# Reshaping a minibinder against ubiquitin-fold modifier-conjugating enzyme 1

The surface we are looking at lies on ubiquitin-fold modifier-conjugating enzyme 1. It runs along one face of a helix and onto the neighbouring strand and loops, mixing hydrophobic side chains with charged ones. A 69-residue minibinder covered it, mainly with its second helix.

Target sequence: MVDDATRKTLSGIPLLKTKAGPRDKDLWPSRLKEEYQSLIKYVQNNKENDNDWFRLESNKDGTRWFGKCWYIHELLKYEFEVEFDIPVTYPTTAPEIALPSLDGKTAKMYRGGKICMTDHFKPLWARNVPKFGIAHAMALGLGPWLAVEIPDLIQKGVLKHKDDKEEQQAS

Starting binder: GKRKLTKEEKARQKRVAKMEKEVIKLYAKAKKSGSDDDYIDAARLLLKIPRDDSDDPVFKAVVADLEAQ

Structure prediction before any mutation:
Amino acid sequence: MVDDATRKTLSGIPLLKTKAGPRDKDLWPSRLKEEYQSLIKYVQNNKENDNDWFRLESNKDGTRWFGKCWYIHELLKYEFEVEFDIPVTYPTTAPEIALPSLDGKTAKMYRGGKICMTDHFKPLWARNVPKFGIAHAMALGLGPWLAVEIPDLIQKGVLKHKDDKEEQQAS
Amino acid sequence: GKRKLTKEEKARQKRVAKMEKEVIKLYAKAKKSGSDDDYIDAARLLLKIPRDDSDDPVFKAVVADLEAQ
């Protein structure tokens, strides 16, 4: 049911088992352990494939996540802060990933910089509850969004690299 | 001009090495206890480490074990 590119992406990310959100006190630590396991594997695979494109941290109880992501366009590295909360109905509901520095700069965002996922994301997530987790939301949600939106914002002049800003100041 | 190994680069290298040692200690605790909470402590710290290439075989073995758990 999914295309080959999506299958290749998914093959590098361990599936999760435990259907639990942060309010499920007995099972949430088990789910959170599975989240870290899948993230560690995905990040290691990305580094081995020369595509080390994000870092995430969480608060102590795993309910608030934050970090940075990077996108390379024409040999320039663009950096964005990324953040999201785990929703109360997780894992049935996917997290809403935000890039606050881009808030208001593209129609492919809701208020607060929350990215607008593709039409295929929510059905794919729903079919795979509880097997998809944070690493899958990064790989299937944010990754593809960056690949479409960042080049477009650069071409439109909305997003500039720091080197370009320095040239404008000098002139 | 010569590559500059700055104070910042030296400080980062020291911080990364210290964090790697701490991940090794936290993981040893998690193995002994069998506790999900102890595993999470080790994994949280691991994710904070800037992704430098490490030649330390003990650290690399710990990373492999953490991703397999």

Every structure and every change in binding here was computed by a model, and none was measured.

In the starting complex, binder I40 and L47 lay against the target helix, sharing its Y36. Binder D36 formed a salt bridge with target K33, and binder R44 hydrogen-bonded to the backbone of target S58. Each candidate mutated the best design so far, which we will call the reference.

## I40D, R44W, K48N and Q69D

We begin with I40D, R44W, K48N and Q69D, which sent computed binding sharply down. The model could not place this candidate reliably. Binder I40 had nestled among target P29, L32, K33 and Y36, a largely nonpolar setting that probably suited aspartate poorly. Tryptophan also could not reproduce the reach and hydrogen bonding of binder R44. With four mutations at once, neither explanation was isolated.

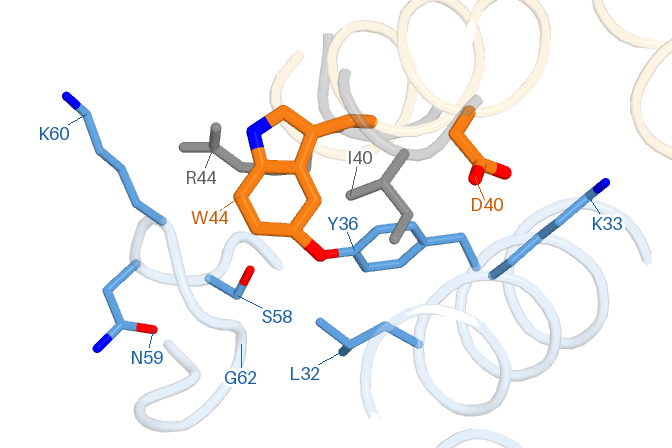
R44W and I40D near target L32, Y36 and S58, with old side chains gray, new ones orange and target residues blue. Throughout, dashed lines are the polar contacts of just the one model drawn; the text goes by what most predictions agree on, which may be fewer bonds.

## D36L, R44H, L47I and R51H

With D36L, R44H, L47I and R51H, computed binding also fell steeply, and no dependable pose emerged. All four binder positions had touched the target. Leucine could not keep the salt bridge to target K33, and the histidines were shorter than the arginines that had bonded to target S58 and Q44. Those polar losses may have added up.

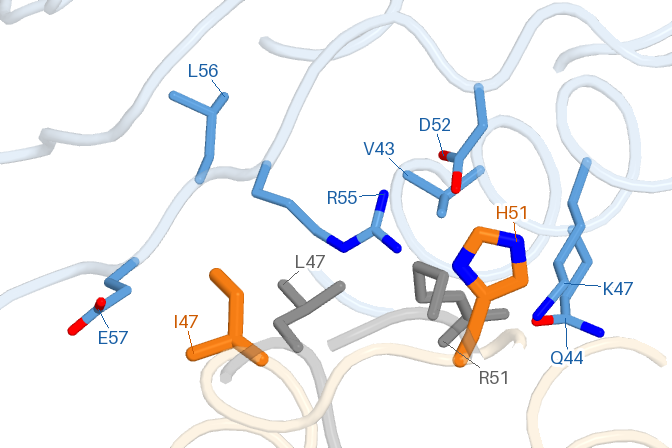
L47I and R51H, laid onto the earlier pose, near target Q44, K47 and R55.

## A42F, P50W, R51V and S54E

Next came A42F, P50W, R51V and S54E, and computed binding went up. The pose shifted. Where proline had made no lasting contact, binder W50 lay against target V43 and formed a backbone hydrogen bond with target R55. Binder R51 had sat close to the like charges of target K47 and R55; valine instead rested along target R55, L56 and E57. More buried surface and less repulsion plausibly helped.

Binder E54 made a backbone bond with target K47, while binder F42 stayed clear of the interface. Binder R44 added a bond to the backbone of target N59, and binder K48 paired with target E57. All four mutations entered the new reference.

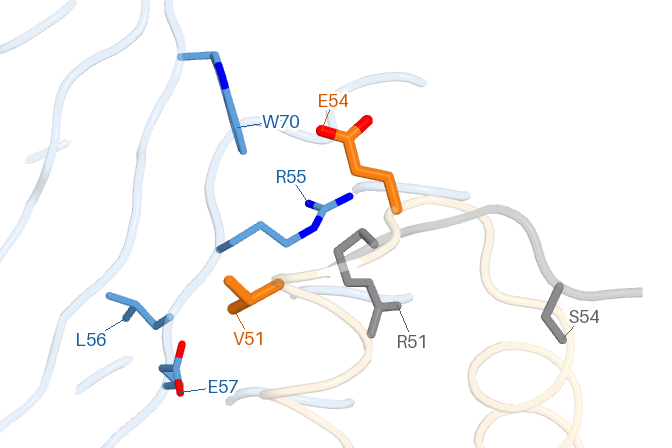
R51V and S54E near target R55, L56 and E57, with the old binder laid onto the new pose.

## D36N, R44L and E67V

D36N, R44L and E67V brought computed binding down. Binder N36 kept the hydrogen bond to target S30 but lost the salt bridge to target K33. Binder L44 still touched target Y36 and K60, yet could not bond to the backbone of target S58 and N59. New contacts from binder V67 to target K41 and Q44 apparently did not compensate.

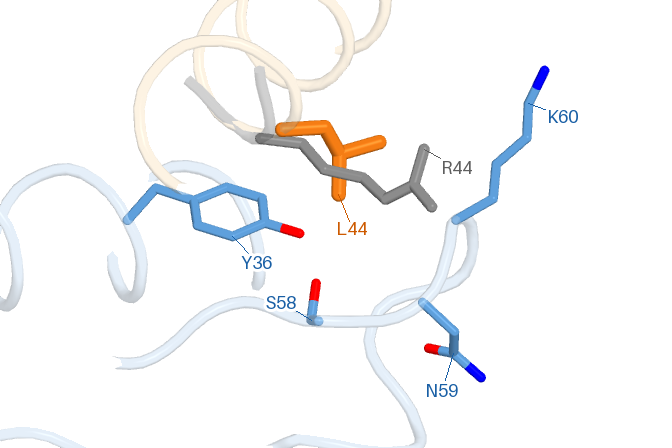
R44L beside target Y36, S58, N59 and K60.

## Y39W, I40L and V51K

After Y39W, I40L and V51K, computed binding was essentially unchanged. Binder W39 extended its contacts to target Y36, binder L40 kept the same neighbours as isoleucine, and binder K51 gained a salt bridge to target E57. Meanwhile, binder D36 stopped resting against target P29 and K33. Gains and losses may have cancelled, and the reference stood.

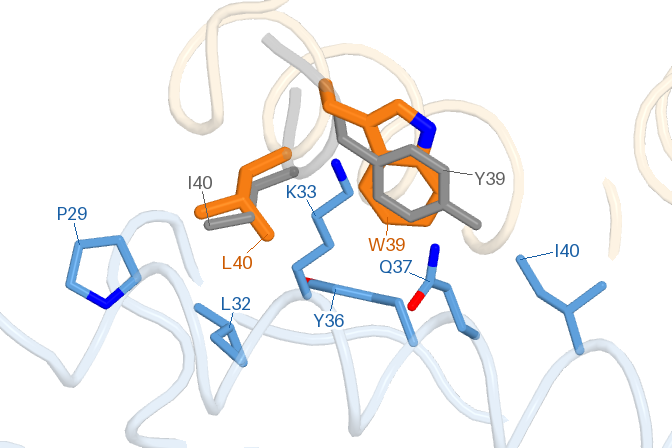
I40L and Y39W beside target P29, L32, K33 and Y36.

## A43D, L46F, W50F and E54D

The combination of A43D, L46F, W50F and E54D drove computed binding far down. In a shifted pose, binder F50 touched target Q44, giving up the tryptophan's hold on target V43 and R55. Binder D43 put a charge against target Y36 and I40, probably at a cost in lost hydration. Binder F46 still met target I40, and binder D54 gained a salt bridge to target K47, but these did not rescue the candidate.

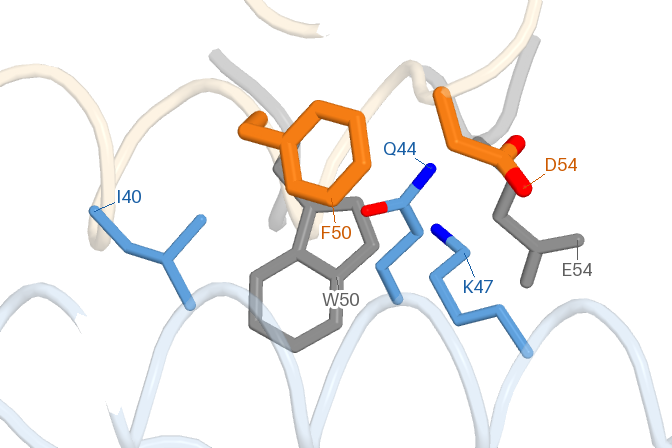
W50F and E54D near target I40, Q44 and K47, with the old binder laid onto the new pose.

## D37L, D41Y and L66F

D37L, D41Y and L66F left computed binding about level. The pose moved, and binder F66, from the third helix, reached target K33, Y36, Q37 and I40, which leucine had not done. Binder L37 settled against target P29, while binder Y41 found no partner. However, binder K48 lost its salt bridge to target E57, perhaps offsetting the added surface. The reference stayed.

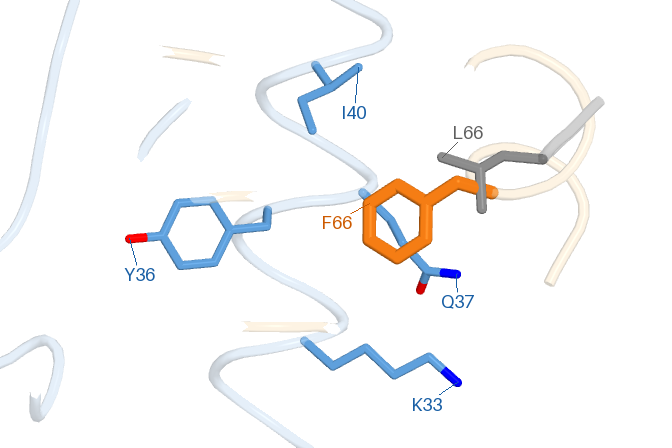
L66F near target K33, Y36, Q37 and I40, with the old binder laid onto the new pose.

## Y39V, R44V and K48E

For Y39V, R44V and K48E, computed binding dropped heavily, and the pose was too uncertain to read. The valines removed a ring that had covered target K33 and Q37 and an arginine that had gripped the target backbone. Glutamate put a negative charge where lysine had paired with target E57. Any of these could have hurt.

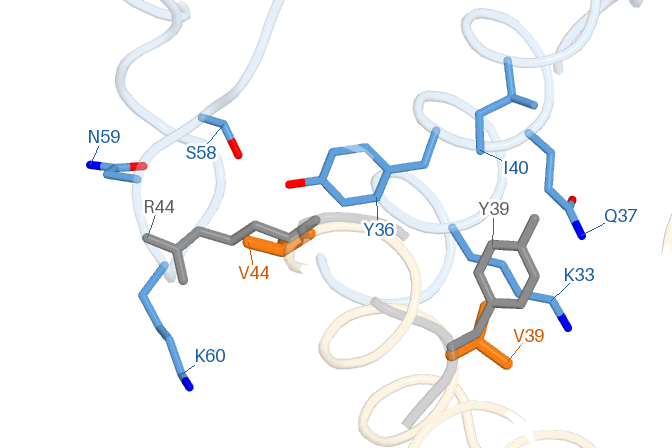
R44V and Y39V near target K33, Q37, S58 and N59.

## Y39W, I40L, I49V and V51T

Y39W and I40L returned, now with I49V and V51T, and computed binding went down a long way. Binder T51 made a backbone bond with target K47 but left the strand surface that valine had covered. Binder V49, like the isoleucine before it, made no stable contact. Binder R44 traded its bonds to target S58 and N59 for one to target K60. Since the first two mutations had been tolerated alongside V51K, suspicion fell on the new pair or on the combination.

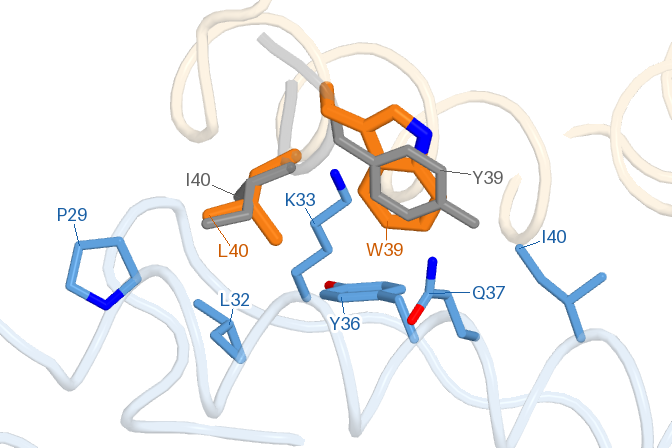
I40L and Y39W near target L32, K33, Y36 and Q37.

## S35T, Y39W, I40L and A43Y

Combining S35T, Y39W, I40L and A43Y held computed binding roughly steady. Alanine had touched only target Y36, whereas binder Y43 also covered target Q37 and I40. Binder T35 remained out of contact. Binder R44 lost its bond to target S58 while gaining one to target K60, so the tyrosine's extra surface may have been offset there. Nothing was carried forward.

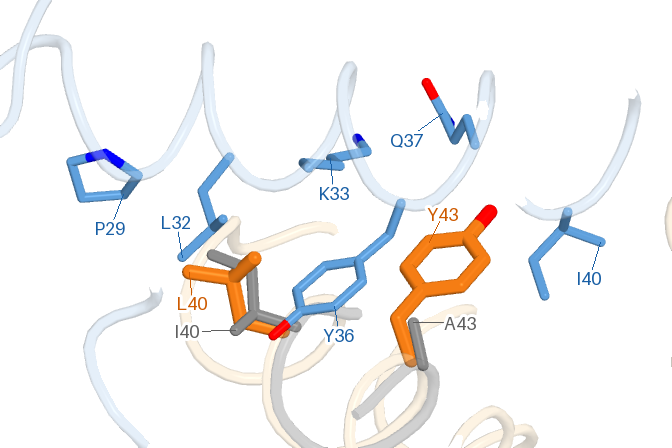
I40L and A43Y beside target L32, Y36, Q37 and I40.

## D37Q, L47E and K48E

D37Q, L47E and K48E pushed computed binding steeply down, leaving no trustworthy pose. Binder D37 had only grazed target P29, so the glutamates seemed the likelier cause. One replaced a leucine lying against target Y36, and the other replaced the positive partner of target E57, inviting repulsion.

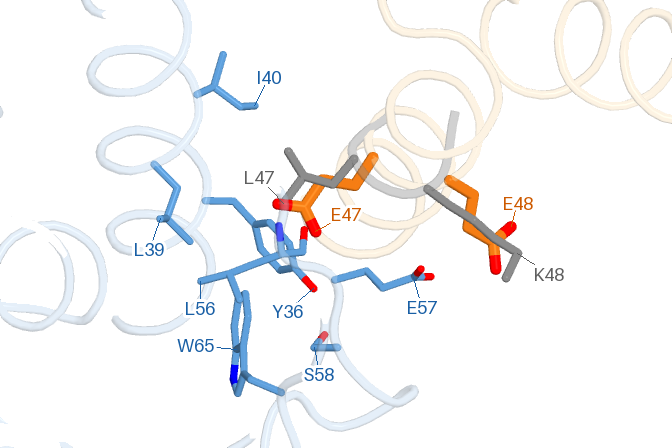
L47E and K48E near target Y36, L39, I40 and E57.

## A43Y, K48R and D55N

With A43Y, K48R and D55N, computed binding rose. Binder Y43 spread across target K33, Y36 and Q37 and hydrogen-bonded to that glutamine. Tyrosine suited this spot chemically, offering a ring for packing and a hydroxyl for the polar rim. Binder R48 preserved the salt bridge to target E57, and binder N55 hydrogen-bonded to target K47, which aspartate had only brushed. Binder E54 also paired with target R55, though close to the like charge of target D52. The credit could not be divided, and all three mutations joined the reference.

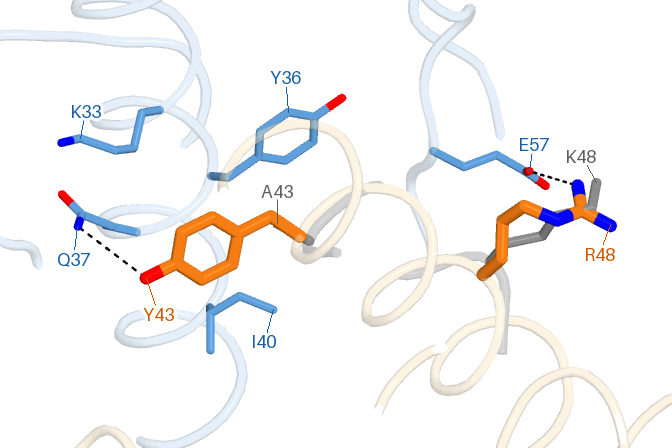
A43Y and K48R beside target K33, Y36, Q37 and E57.

## L5A, Y39W and I40L

On this reference, L5A, Y39W and I40L lowered computed binding. Binder position 5 lay outside the interface, binder W39 touched only target K33, as tyrosine had, and binder L40 added target Y36. Yet binder R44 lost both backbone bonds, to target S58 and N59. One reading is that the mutations nudged the helix enough to loosen that grip.

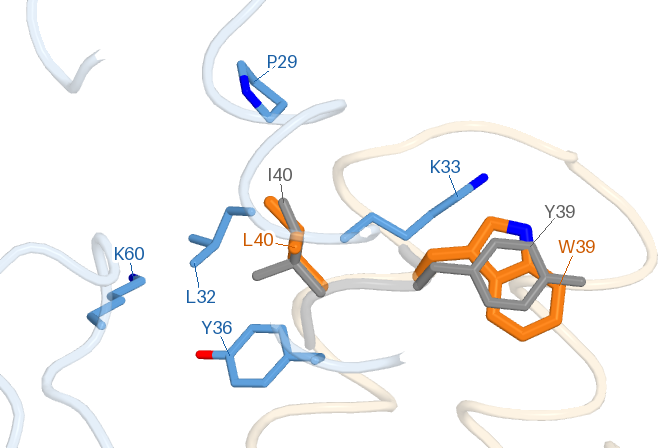
I40L and Y39W near target L32, K33, Y36 and K60.

## Y39F, Y43F, E54K and N55D

Y39F, Y43F, E54K and N55D took computed binding down as well. Both phenylalanines kept the tyrosines' packing partners, but binder F43 lacked the hydroxyl to bond with target Q37. Binder K54 gave up the salt bridge to target R55, and binder K60 came near the like charge of target K47. Binder D55 did pair with target K47, apparently without repaying those costs.

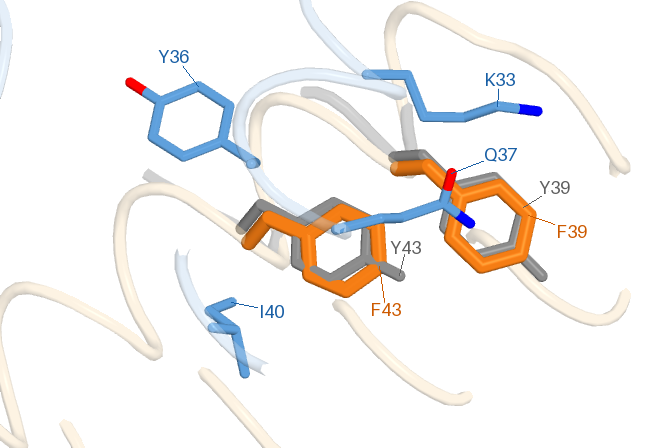
Y43F and Y39F beside target K33, Y36, Q37 and I40.

## I40L, A61R and V63L

I40L, A61R and V63L produced a large fall in computed binding. Binder L40 again added target Y36, binder L63 stayed on target Q44 and gained a backbone bond to it, and binder R61 made no lasting contact. Those changes hardly explained the result. A possible cause lay with binder R44, which exchanged its bonds to target S58 and N59 for one to target K60.

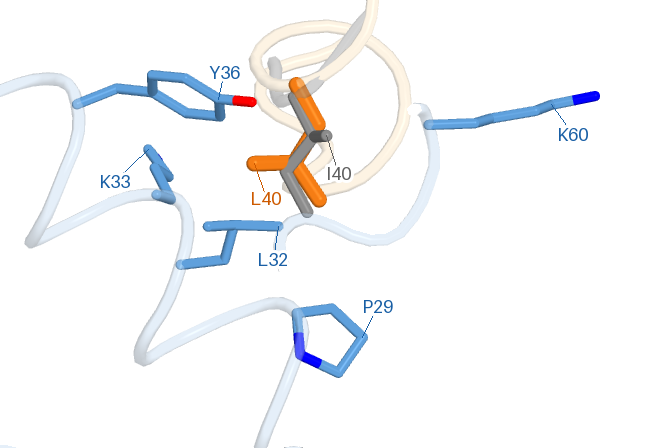
I40L among target P29, L32, K33 and Y36.

## Y39W, I40L and V63L

When Y39W, I40L and V63L were combined, computed binding went far down. The mutated side chains kept their partners, but binder R44 made the same exchange. This candidate fared worse than the one with L5A, Y39W and I40L, hinting that leucine fitted binder position 63 poorly, although its contacts did not show why.

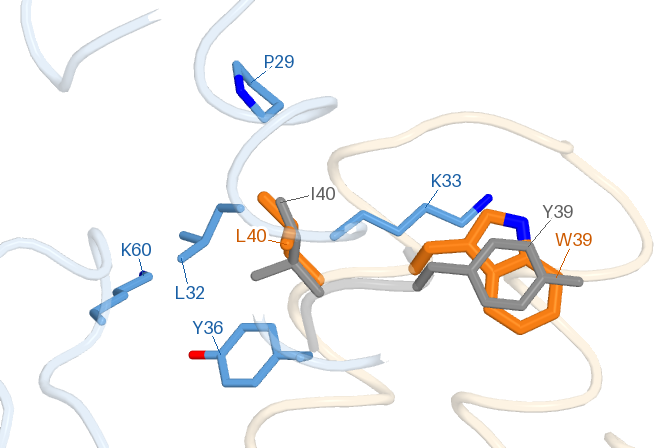
I40L and Y39W near target P29, K33, Y36 and K60.

## I24K, W50P, E54S and N55D

I24K, W50P, E54S and N55D cut computed binding severely. Three of these restored starting residues, while binder position 24 lay away from the target. Binder W50 had by now been covering target V43, F54, R55 and L56, and proline held none of them. Binder S54 lost the salt bridge to target R55, and binder D55 lost touch with target K47. This end of the interface had largely let go, which probably accounted for the fall.

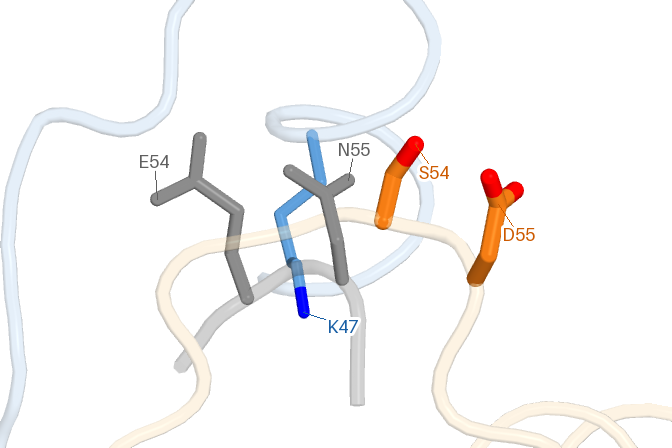
E54S and N55D near target K47, with the old binder laid onto the new pose.

## What the predictions favored

The best design was the candidate that added A43Y, K48R and D55N to A42F, P50W, R51V and S54E. Its computed binding was far above the start, and its interface was predicted with confidence.

Final binder: GKRKLTKEEKARQKRVAKMEKEVIKLYAKAKKSGSDDDYIDFYRLLLRIWVDDENDPVFKAVVADLEAQ

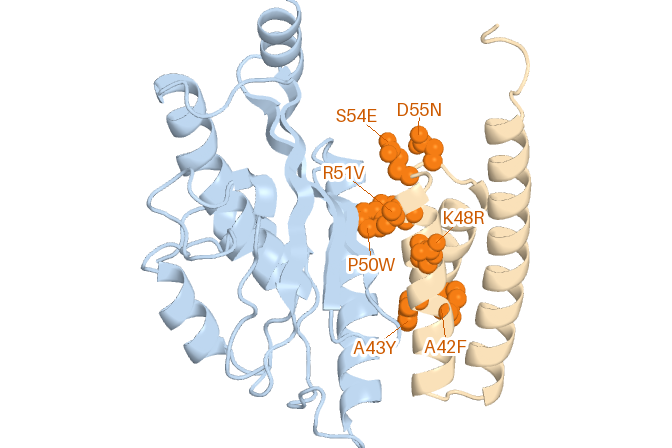
The whole final complex, with the target pale blue, the binder pale orange and side chains that differ from the start as orange spheres.

Because mutations always came in groups, the lessons for single positions remained inferences. Along the target helix, the predictions favored hydrophobic side chains at binder positions 40 and 47, an aromatic ring at 39, and tyrosine at 43 reaching target Q37. Where that helix lay beside the strand, they favored tryptophan at binder position 50, with valine next to it at 51, although lysine was tolerated there.

Around this core, they favored matched polar partners: binder D36 with target K33, a positive residue at binder position 48 with target E57, binder E54 with target R55, and binder N55 with target K47. Binder R44 held the backbone of target S58 and N59, and every candidate that replaced it or lost both bonds had lower computed binding.

The predictions disfavored acidic residues at binder positions 40, 43, 47 and 48, smaller residues at 50, and leucine at 63. Even the conservative I40L never appeared in an improved candidate, and it always came with altered contacts at binder R44. In these models, extra packing paid off best when the surrounding hydrogen bonds and salt bridges survived.